Following a nanobody against a DUF2218 domain-containing protein

The starting design is a 122-residue nanobody: QVQLVESGGGLVQPGGSLRLSCAASGRSSSFISNRAMAWFRQAPGQGLEAVATIYPSGRLTYYADSVKGRFTISRDNSKNTLYLQMNSLRAEDTAVYYCAAVRRNGYYFDYWGQGTLVTVSS

It sits against strands and loops of its target, a DUF2218 domain-containing protein: MARSEARVAIESPARYLGQLCKHFAHRLPVTQEPGHGAIAFPMGLCLLEAEGGVLLLRAEAEDAAALEQVQEVVSRHLMRFSFRTPPEIAWVALGAA

Folding the sequences together gives this model.
Amino acid sequence: MARSEARVAIESPARYLGQLCKHFAHRLPVTQEPGHGAIAFPMGLCLLEAEGGVLLLRAEAEDAAALEQVQEVVSRHLMRFSFRTPPEIAWVALGAA
Amino acid sequence: QVQLVESGGGLVQPGGSLRLSCAASGRSSSFISNRAMAWFRQAPGQGLEAVATIYPSGRLTYYADSVKGRFTISRDNSKNTLYLQMNSLRAEDTAVYYCAAVRRNGYYFDYWGQGTLVTVSS
Repeated sequence: MARSEARVAIESPARYLGQLCKHFAHRLPVTQEPGHGAIAFPMGLCLLEAEGGVLLLRAEAEDAAALEQVQEVVSRHLMRFSFRTPPEIAWVALGAA
Repeated sequence: QVQLVESGGGLVQPGGSLRLSCAASGRSSSFISNRAMAWFRQAPGQGLEAVATIYPSGRLTYYADSVKGRFTISRDNSKNTLYLQMNSLRAEDTAVYYCAAVRRNGYYFDYWGQGTLVTVSS
């Protein structure tokens, strides 16, 4: 198992959470609730939480290569949706915990 | 050419259990081994709902909140078969259940079975 997270400082994090979930929902398993979401990509999971000016992204996959693919697809789409004011997205590996 | 064929559906009382199977058949006896697999369901008059997803090794899974704790997705790659164990069944679980697979190197579920009907009723 490989896990990482990115804590993205962004205006209106719930709106981007919704936009990410909606974009994938017609083709992938997606759960969306107020302030919470999950997207099941073919290579791994991304959990989303929105609170206090932060979009929290947590990626999980069976190996590091698959984890990098989840990180890339989520980052690419978030950057595209936030093109007017692009955020900093930095993924930090989560150790064995 | 690969076909996904669901089985194990039927009529069951509330609180009961069923186990669904999805066999992949065709030229490849290892079709599911490198693919994320999923169960979806469609209740009468409703859209498709994602139920559960399982990744190639079976170590990572995802469940819809509506089934979490009651349903268990599993796979046997040596048998090219996906399973869904459904416990504590409720009337709202009544639906046609579909097995689905990701296309090789794909980002979406593009292979679908014909479905198996589960009816939960007194």

All structures and binding changes here are computed, not measured. Numbering runs sequentially along each chain, not by an antibody scheme.

In the binder's CDR2 loop, Y55 lies along target residues F41 to L45, S57 and R59 hydrogen-bond to target E62, and L60 and Y62 rest on the target's strands. CDR3 meets target R27, L28, P29, P42 and M43. CDR1 touches target P42, and framework residues F40 and A50 lean on target P29.

Step 1 is L60Y, replacing a CDR2 leucine that nestles against target M1, L45, E60 and A61. Is the variant expected to gain or lose affinity?

Prediction: Likely to lose a great deal. No reliable bound arrangement emerges. The site probably suits a compact aliphatic side chain and lacks room for a long, rigid ring. The starting design remains the parent, the best design so far and the basis for the next mutation.

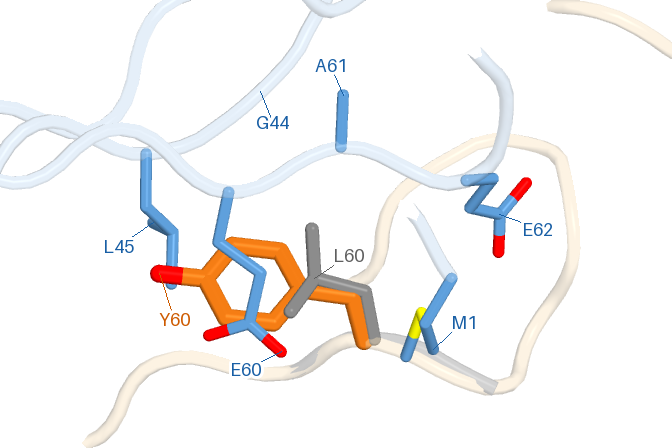
L60Y, overlaid on the parent's pose, with the old side chain gray, the new one orange, and target residues including M1, L45, E60 and A61 blue. Each close-up shows one of several predicted models, with close polar atoms joined by dashes; the discussion ignores those that don't recur across predictions.

Step 2 is A36V in CDR1, where the alanine touches target P42. True or false: A36V would boost predicted affinity.

Prediction: False; affinity goes down. Valine still touches target P42, but binder V102 loses that proline and binder Y55 loses target M43. The extra bulk may nudge the target loop away from these partners. Alanine stays.

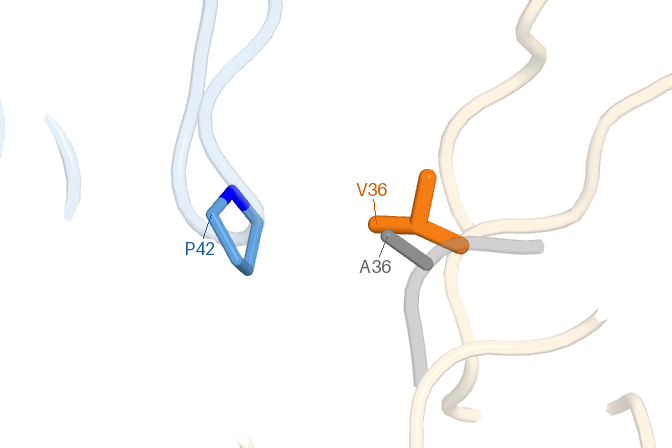
A36V beside target P42.

Step 3 pairs S57Y in CDR2 with F109Y in CDR3. The serine hydrogen-bonds to target E62 through both backbone and side chain, and the phenylalanine rests on target L28 and P29. What is your verdict on modelled binding: tighter, looser or the same?

Prediction: Tighter. Y57 keeps the backbone bond and trades the side-chain bond for packing against target E62, which also gains contacts with binder G58 and L60. Y109 only grazes target R27, L28 and P29. A closer fit around the glutamate may be the reason, but neither mutation can be credited alone. Both enter the parent.

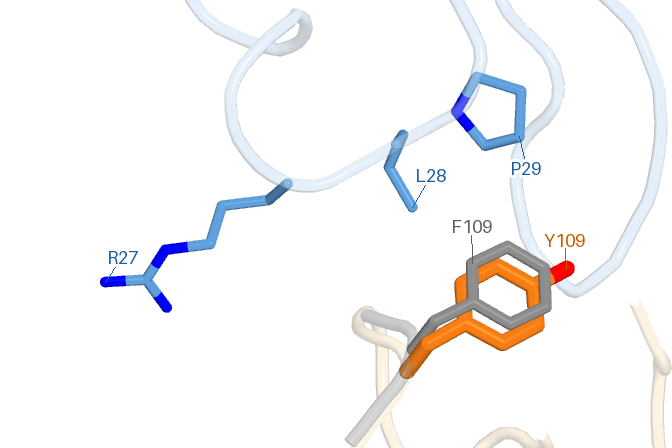
F109Y with target R27, L28 and P29.

Step 4 is Y107F, removing the hydroxyl from a CDR3 tyrosine that touches target M43. Does this represent an improvement in predicted binding?

Prediction: Yes, an improvement. F107 contacts target F24, L28, F41, P42, M43 and V73. Burying a hydroxyl without a hydrogen-bond partner is costly, so removing it probably lets the ring settle into this hydrophobic pocket. F107 is carried forward.

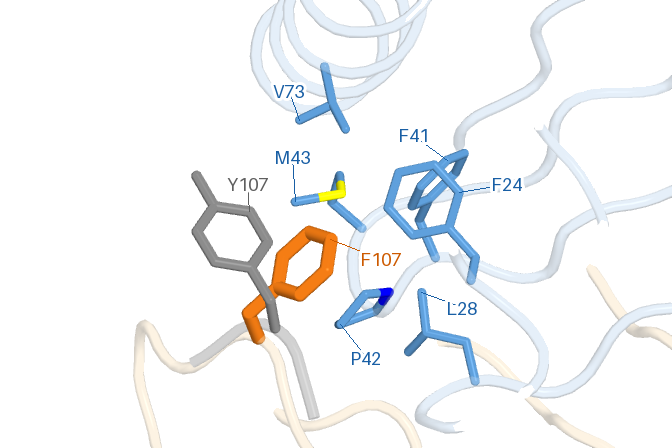
Y107F with target F24, L28, F41, P42, M43 and V73.

Step 5 combines R59S and Y108R. The backbone of R59 bonds to target E62, and Y108, in CDR3, lies against target R27. Relative to the parent, would the pair be expected to raise or lower binding?

Prediction: Lower it sharply, most likely. The binder cannot be placed with confidence. An arginine beside target R27 could bring charge repulsion, though this step cannot separate the two mutations. Neither is kept.

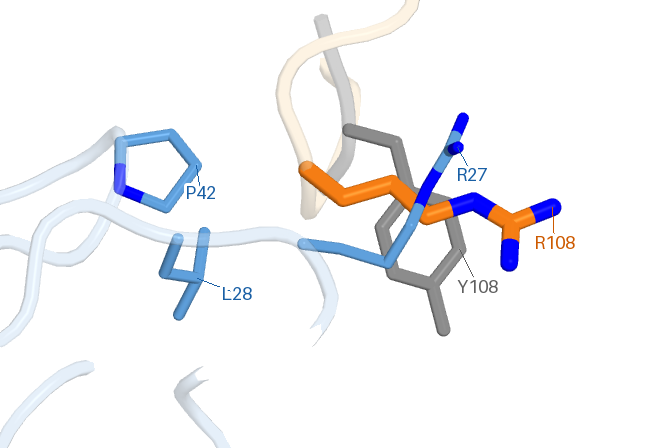
Y108R with target R27, L28 and P42.

Step 6 makes F107Y and Y108R. In the parent, F107 fills the hydrophobic pocket and Y108 leans on target R27. Do these mutations leave modelled binding intact?

Prediction: No, they impair it. Y107 retains only target M43, and R108 just brushes target R27 and P42. The retreat fits the idea that the pocket disfavors a hydroxyl, although either mutation may contribute. The parent stands.

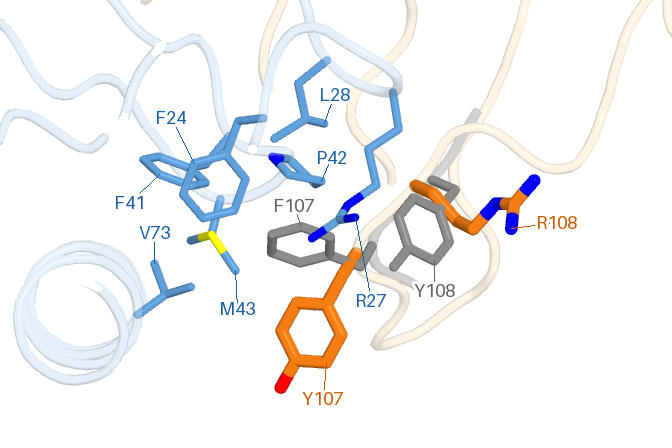
F107Y and Y108R with target residues including F24, R27, P42 and M43.

Step 7 is Y109M, replacing a CDR3 tyrosine that has only a glancing contact with target P29. Should we expect a gain or a loss of affinity?

Prediction: A large loss is likely. No dependable complex emerges. The tyrosine's sparse contacts do not explain why methionine fares so poorly in this particular sequence. The parent keeps Y109.

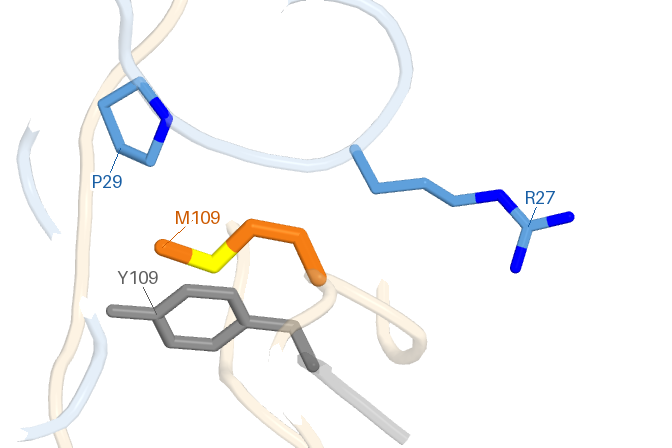
Y109M with target R27 and P29.

Step 8 is Y55L. This CDR2 tyrosine hydrogen-bonds to the backbone of target F41 and G44, and lies against target F41 through L45 and E62. True or false: leucine would increase computed affinity.

Prediction: False; affinity falls steeply. The variant has no convincing placement on the target. Leucine is hydrophobic but offers neither the flat ring nor the hydroxyl, which together probably anchor this target loop. Y55 stays.

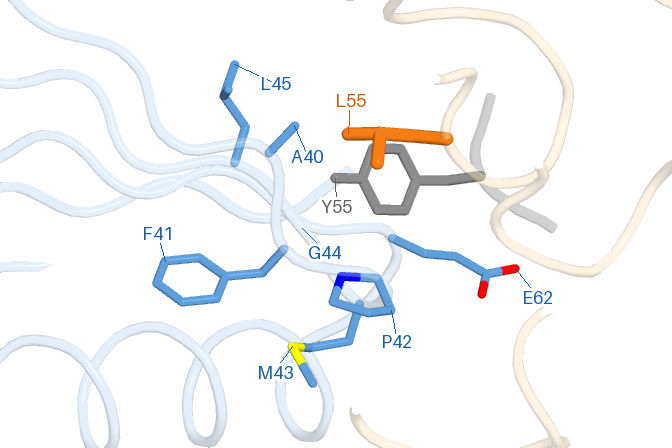
Y55L with target A40 through L45 and E62.

Step 9 joins Y57S to Y108R. Y57 rests against target E62 and bonds to it through the backbone, while Y108 contacts target R27. Is predicted binding tighter, looser or the same?

Prediction: Looser. S57 regains its side-chain bond to target E62. R108 touches target R27, bringing like charges close, and binder F107 loses target L28 and P42. Repulsion may be unsettling CDR3, though the serine's share is unknown. The parent is unchanged.

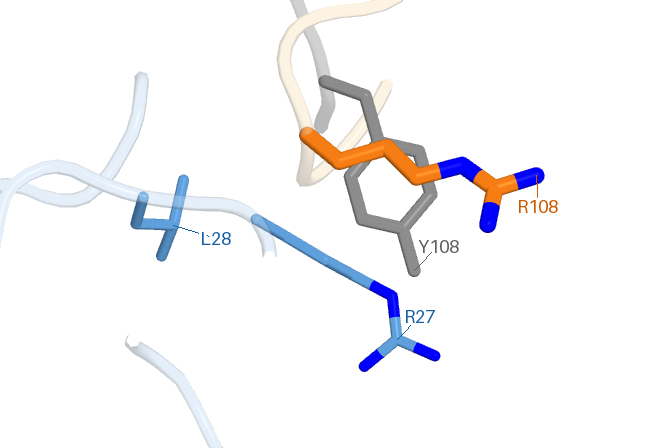
Y108R with target R27 and L28.

Step 10 makes Y57S and F107Y, restoring two starting residues. Y57 lies against target E62, and F107 occupies the hydrophobic pocket. Is this an improvement in modelled binding?

Prediction: No, a regression. S57 hydrogen-bonds to target E62, but binder G58 and L60 lose their hold on it. Y107 again reaches only target M43. Leaving the pocket is a plausible cost, even though binder Y108 gains a hydrogen bond to target R27. Both reversions are dropped.

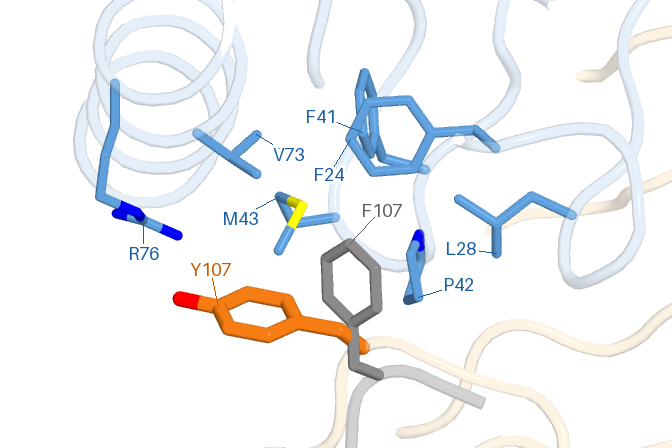
F107Y with target residues including F24, L28, F41, M43 and V73.

Step 11 combines R59S, G106S and Y109A. The backbone of R59 bonds to target E62, while in CDR3, G106 skims target P42 and Y109 skims target P29. Would you expect these mutations to raise or lower binding?

Prediction: Lower it greatly, most likely. There is no trustworthy bound structure to inspect. Losing glycine's flexibility or a large side chain at 109 could reshape CDR3, but the cause is unresolved. None is kept.

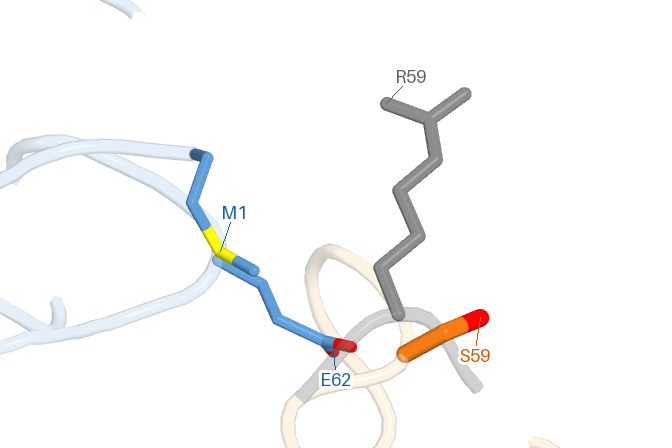
R59S, overlaid on the parent's pose, with target M1 and E62.

Step 12 makes Y108R alone, replacing the tyrosine that lies against target R27. Does it leave predicted binding intact?

Prediction: No, it impairs binding severely. R108 still touches target R27, but neighboring F107 loses target F24, L28 and F41. A neutral ring probably suits the target arginine better than another positive charge does, and may help hold F107 in place. The losses in steps 6 and 9 are milder, so the cost seems to depend on context. Y108 stays.

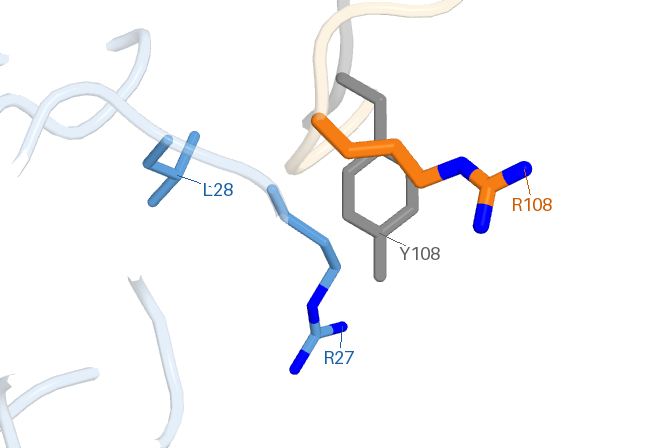
Y108R beside target R27 and L28.

Step 13 makes R59S alone, at the CDR2 arginine whose backbone bonds to target E62. Is the variant expected to gain or lose affinity?

Prediction: Likely neither; affinity probably holds. Serine keeps the backbone bond and adds a side-chain bond to target E62, with no evident benefit. The arginine side chain thus seems dispensable, which points toward the other mutations as the trouble in steps 5 and 11. The parent retains R59.

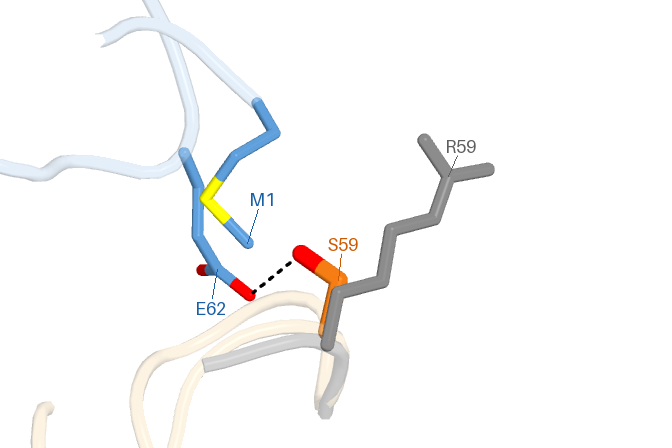
R59S with target M1 and E62.

Step 14 brings together Y57S, T61R and Y109M. Y57 contacts target E62, T61 in CDR2 grazes target L45, and Y109 grazes target P29. True or false: this set would boost predicted affinity.

Prediction: True, affinity goes up. S57 bonds to target E62 through backbone and side chain, and R61 has no lasting target contact. M109 lies on target L28 and P29 and forms a backbone-to-backbone hydrogen bond with target R27. Binder A38, T53 and R59 pick up target P29, A40 and M1 respectively, while binder A36 and Y55 give up some packing around target P42.

Y109M alone fares very badly in step 7, so the mutations appear to depend on one another. Perhaps the CDR2 changes shift the binder enough for methionine to fit, but no single mutation earns the credit. All three enter the parent.

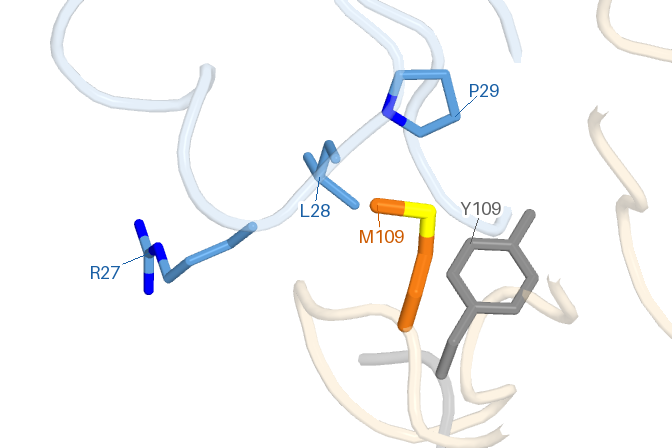
Y109M with target R27, L28 and P29.

Step 15 pairs A38F in CDR1 with L60Y. Binder A38 now touches target P29, and L60 sits against target M1, L45, E60 and A61. What is the verdict on computed binding: tighter, looser or the same?

Prediction: Much looser. No reliable placement is found. Both mutations put large rings where smaller side chains already reach the target, so crowding is plausible, as with L60Y in step 1. Neither is adopted.

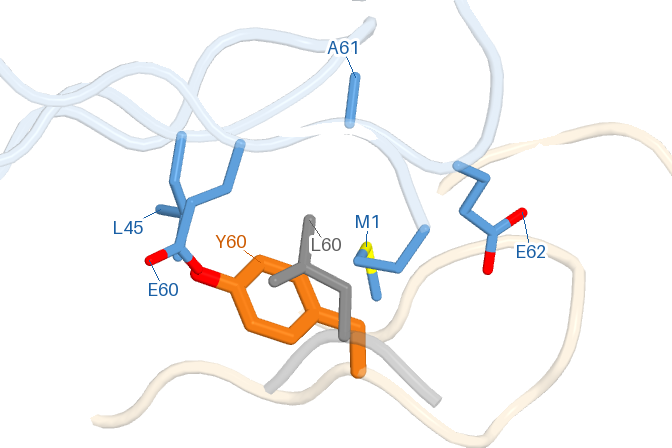
L60Y with target M1, L45, E60, A61 and E62.

Step 16 rewrites part of CDR2 with Y55L, P56R and S57N. Y55 bonds to the backbone of target F41 and G44, P56 brushes target E62, and S57 bonds to that glutamate. Does this improve predicted binding?

Prediction: No, a major regression. The modelled complex is too uncertain to read. Step 8 suggests that losing Y55 could be enough, so we learn little about the other two mutations. The parent stands.

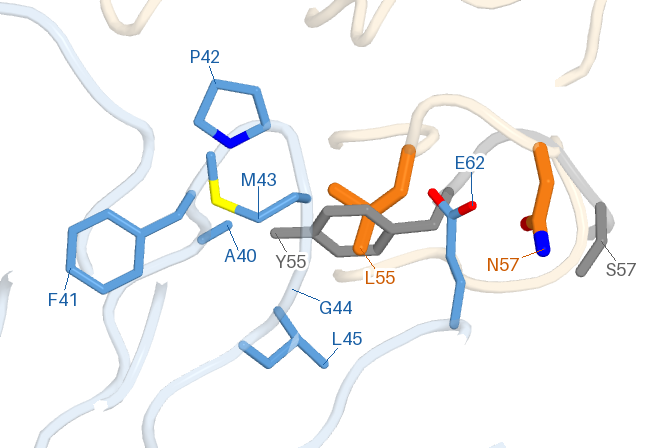
Y55L and S57N with target A40 through L45 and E62.

Step 17 makes Y55A, S57E and G106Q. Y55 holds the target loop at F41, M43 and G44, S57 bonds to target E62, and G106 lightly touches target P42. Relative to the parent, is binding expected to rise or fall?

Prediction: Fall a long way, most likely. No credible bound arrangement appears. Alanine removes the tyrosine's hydrogen bonds, glutamate may repel target E62, and glutamine may strain CDR3, but these effects cannot be disentangled. None is carried forward.

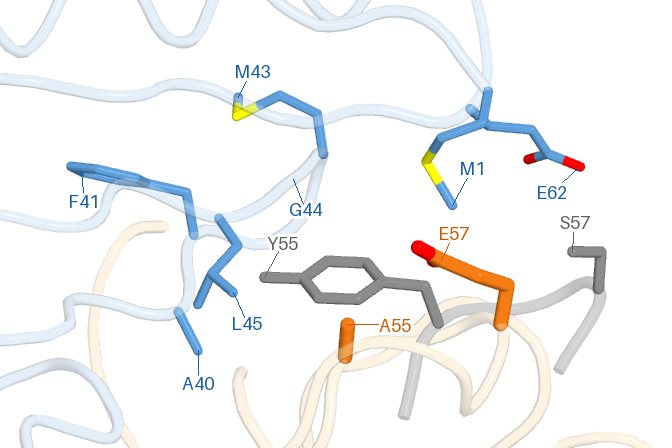
Y55A and S57E with target residues including F41, M43, G44 and E62.

Step 18 combines V102D and F107M in CDR3. V102 rests on target P29 and P42, and F107 on target L28, P42, M43 and V73. Does the pair leave modelled binding intact?

Prediction: No, it impairs binding greatly. D102 keeps only target P42 and M107 only target V73. Binder A38 and Y62 also lose contacts, despite some gains elsewhere. A charge beside nonpolar prolines and a poorly filled pocket are both plausible causes. Both mutations are discarded.

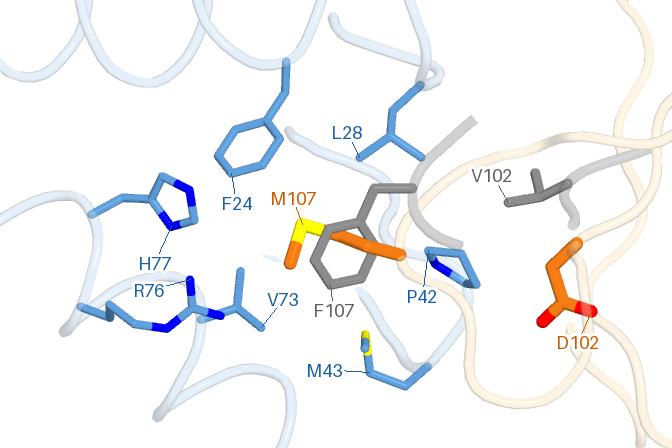
F107M and V102D with target residues including L28, P42, M43 and V73.

The best design overall comes from step 14. It differs from the start by T61R, Y107F and F109M, has a confidently modelled interface, and is predicted to bind far better.

Its sequence is: QVQLVESGGGLVQPGGSLRLSCAASGRSSSFISNRAMAWFRQAPGQGLEAVATIYPSGRLRYYADSVKGRFTISRDNSKNTLYLQMNSLRAEDTAVYYCAAVRRNGFYMDYWGQGTLVTVSS

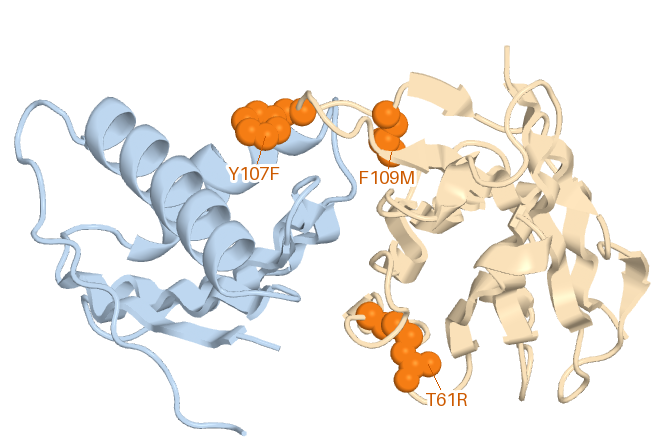
The whole final complex, with the target pale blue, the binder pale orange, and side chains that differ from the start as orange spheres.

Against this target, the predictions favor a binder that combines hydrophobic packing from CDR3 with hydrogen bonds from CDR2. The clearest single gain is phenylalanine at binder position 107, reaching the pocket around target L28, P42, M43 and V73. They also favor tyrosine at 55 to bond with the target backbone, leucine at 60 against target L45, and tyrosine at 108 beside target R27. Binder Y62 bonds to target T31 and covers nearby strands, though it is never varied.

Other binder positions are more conditional. Serine and tyrosine at 57 each engage target E62 in an improved design, and 59 accepts arginine or serine. Methionine at 109 is favored only in the company of S57 and R61, so these are best kept as a set.

The predictions disfavor a hydroxyl on the ring at 107, arginine at 108, losing the tyrosine at 55, and extra bulk at 36 or 60. On the weaker evidence of combined mutations, they also suggest keeping binder position 38 small, 102 nonpolar and 106 a glycine, and avoiding a negative charge next to target E62.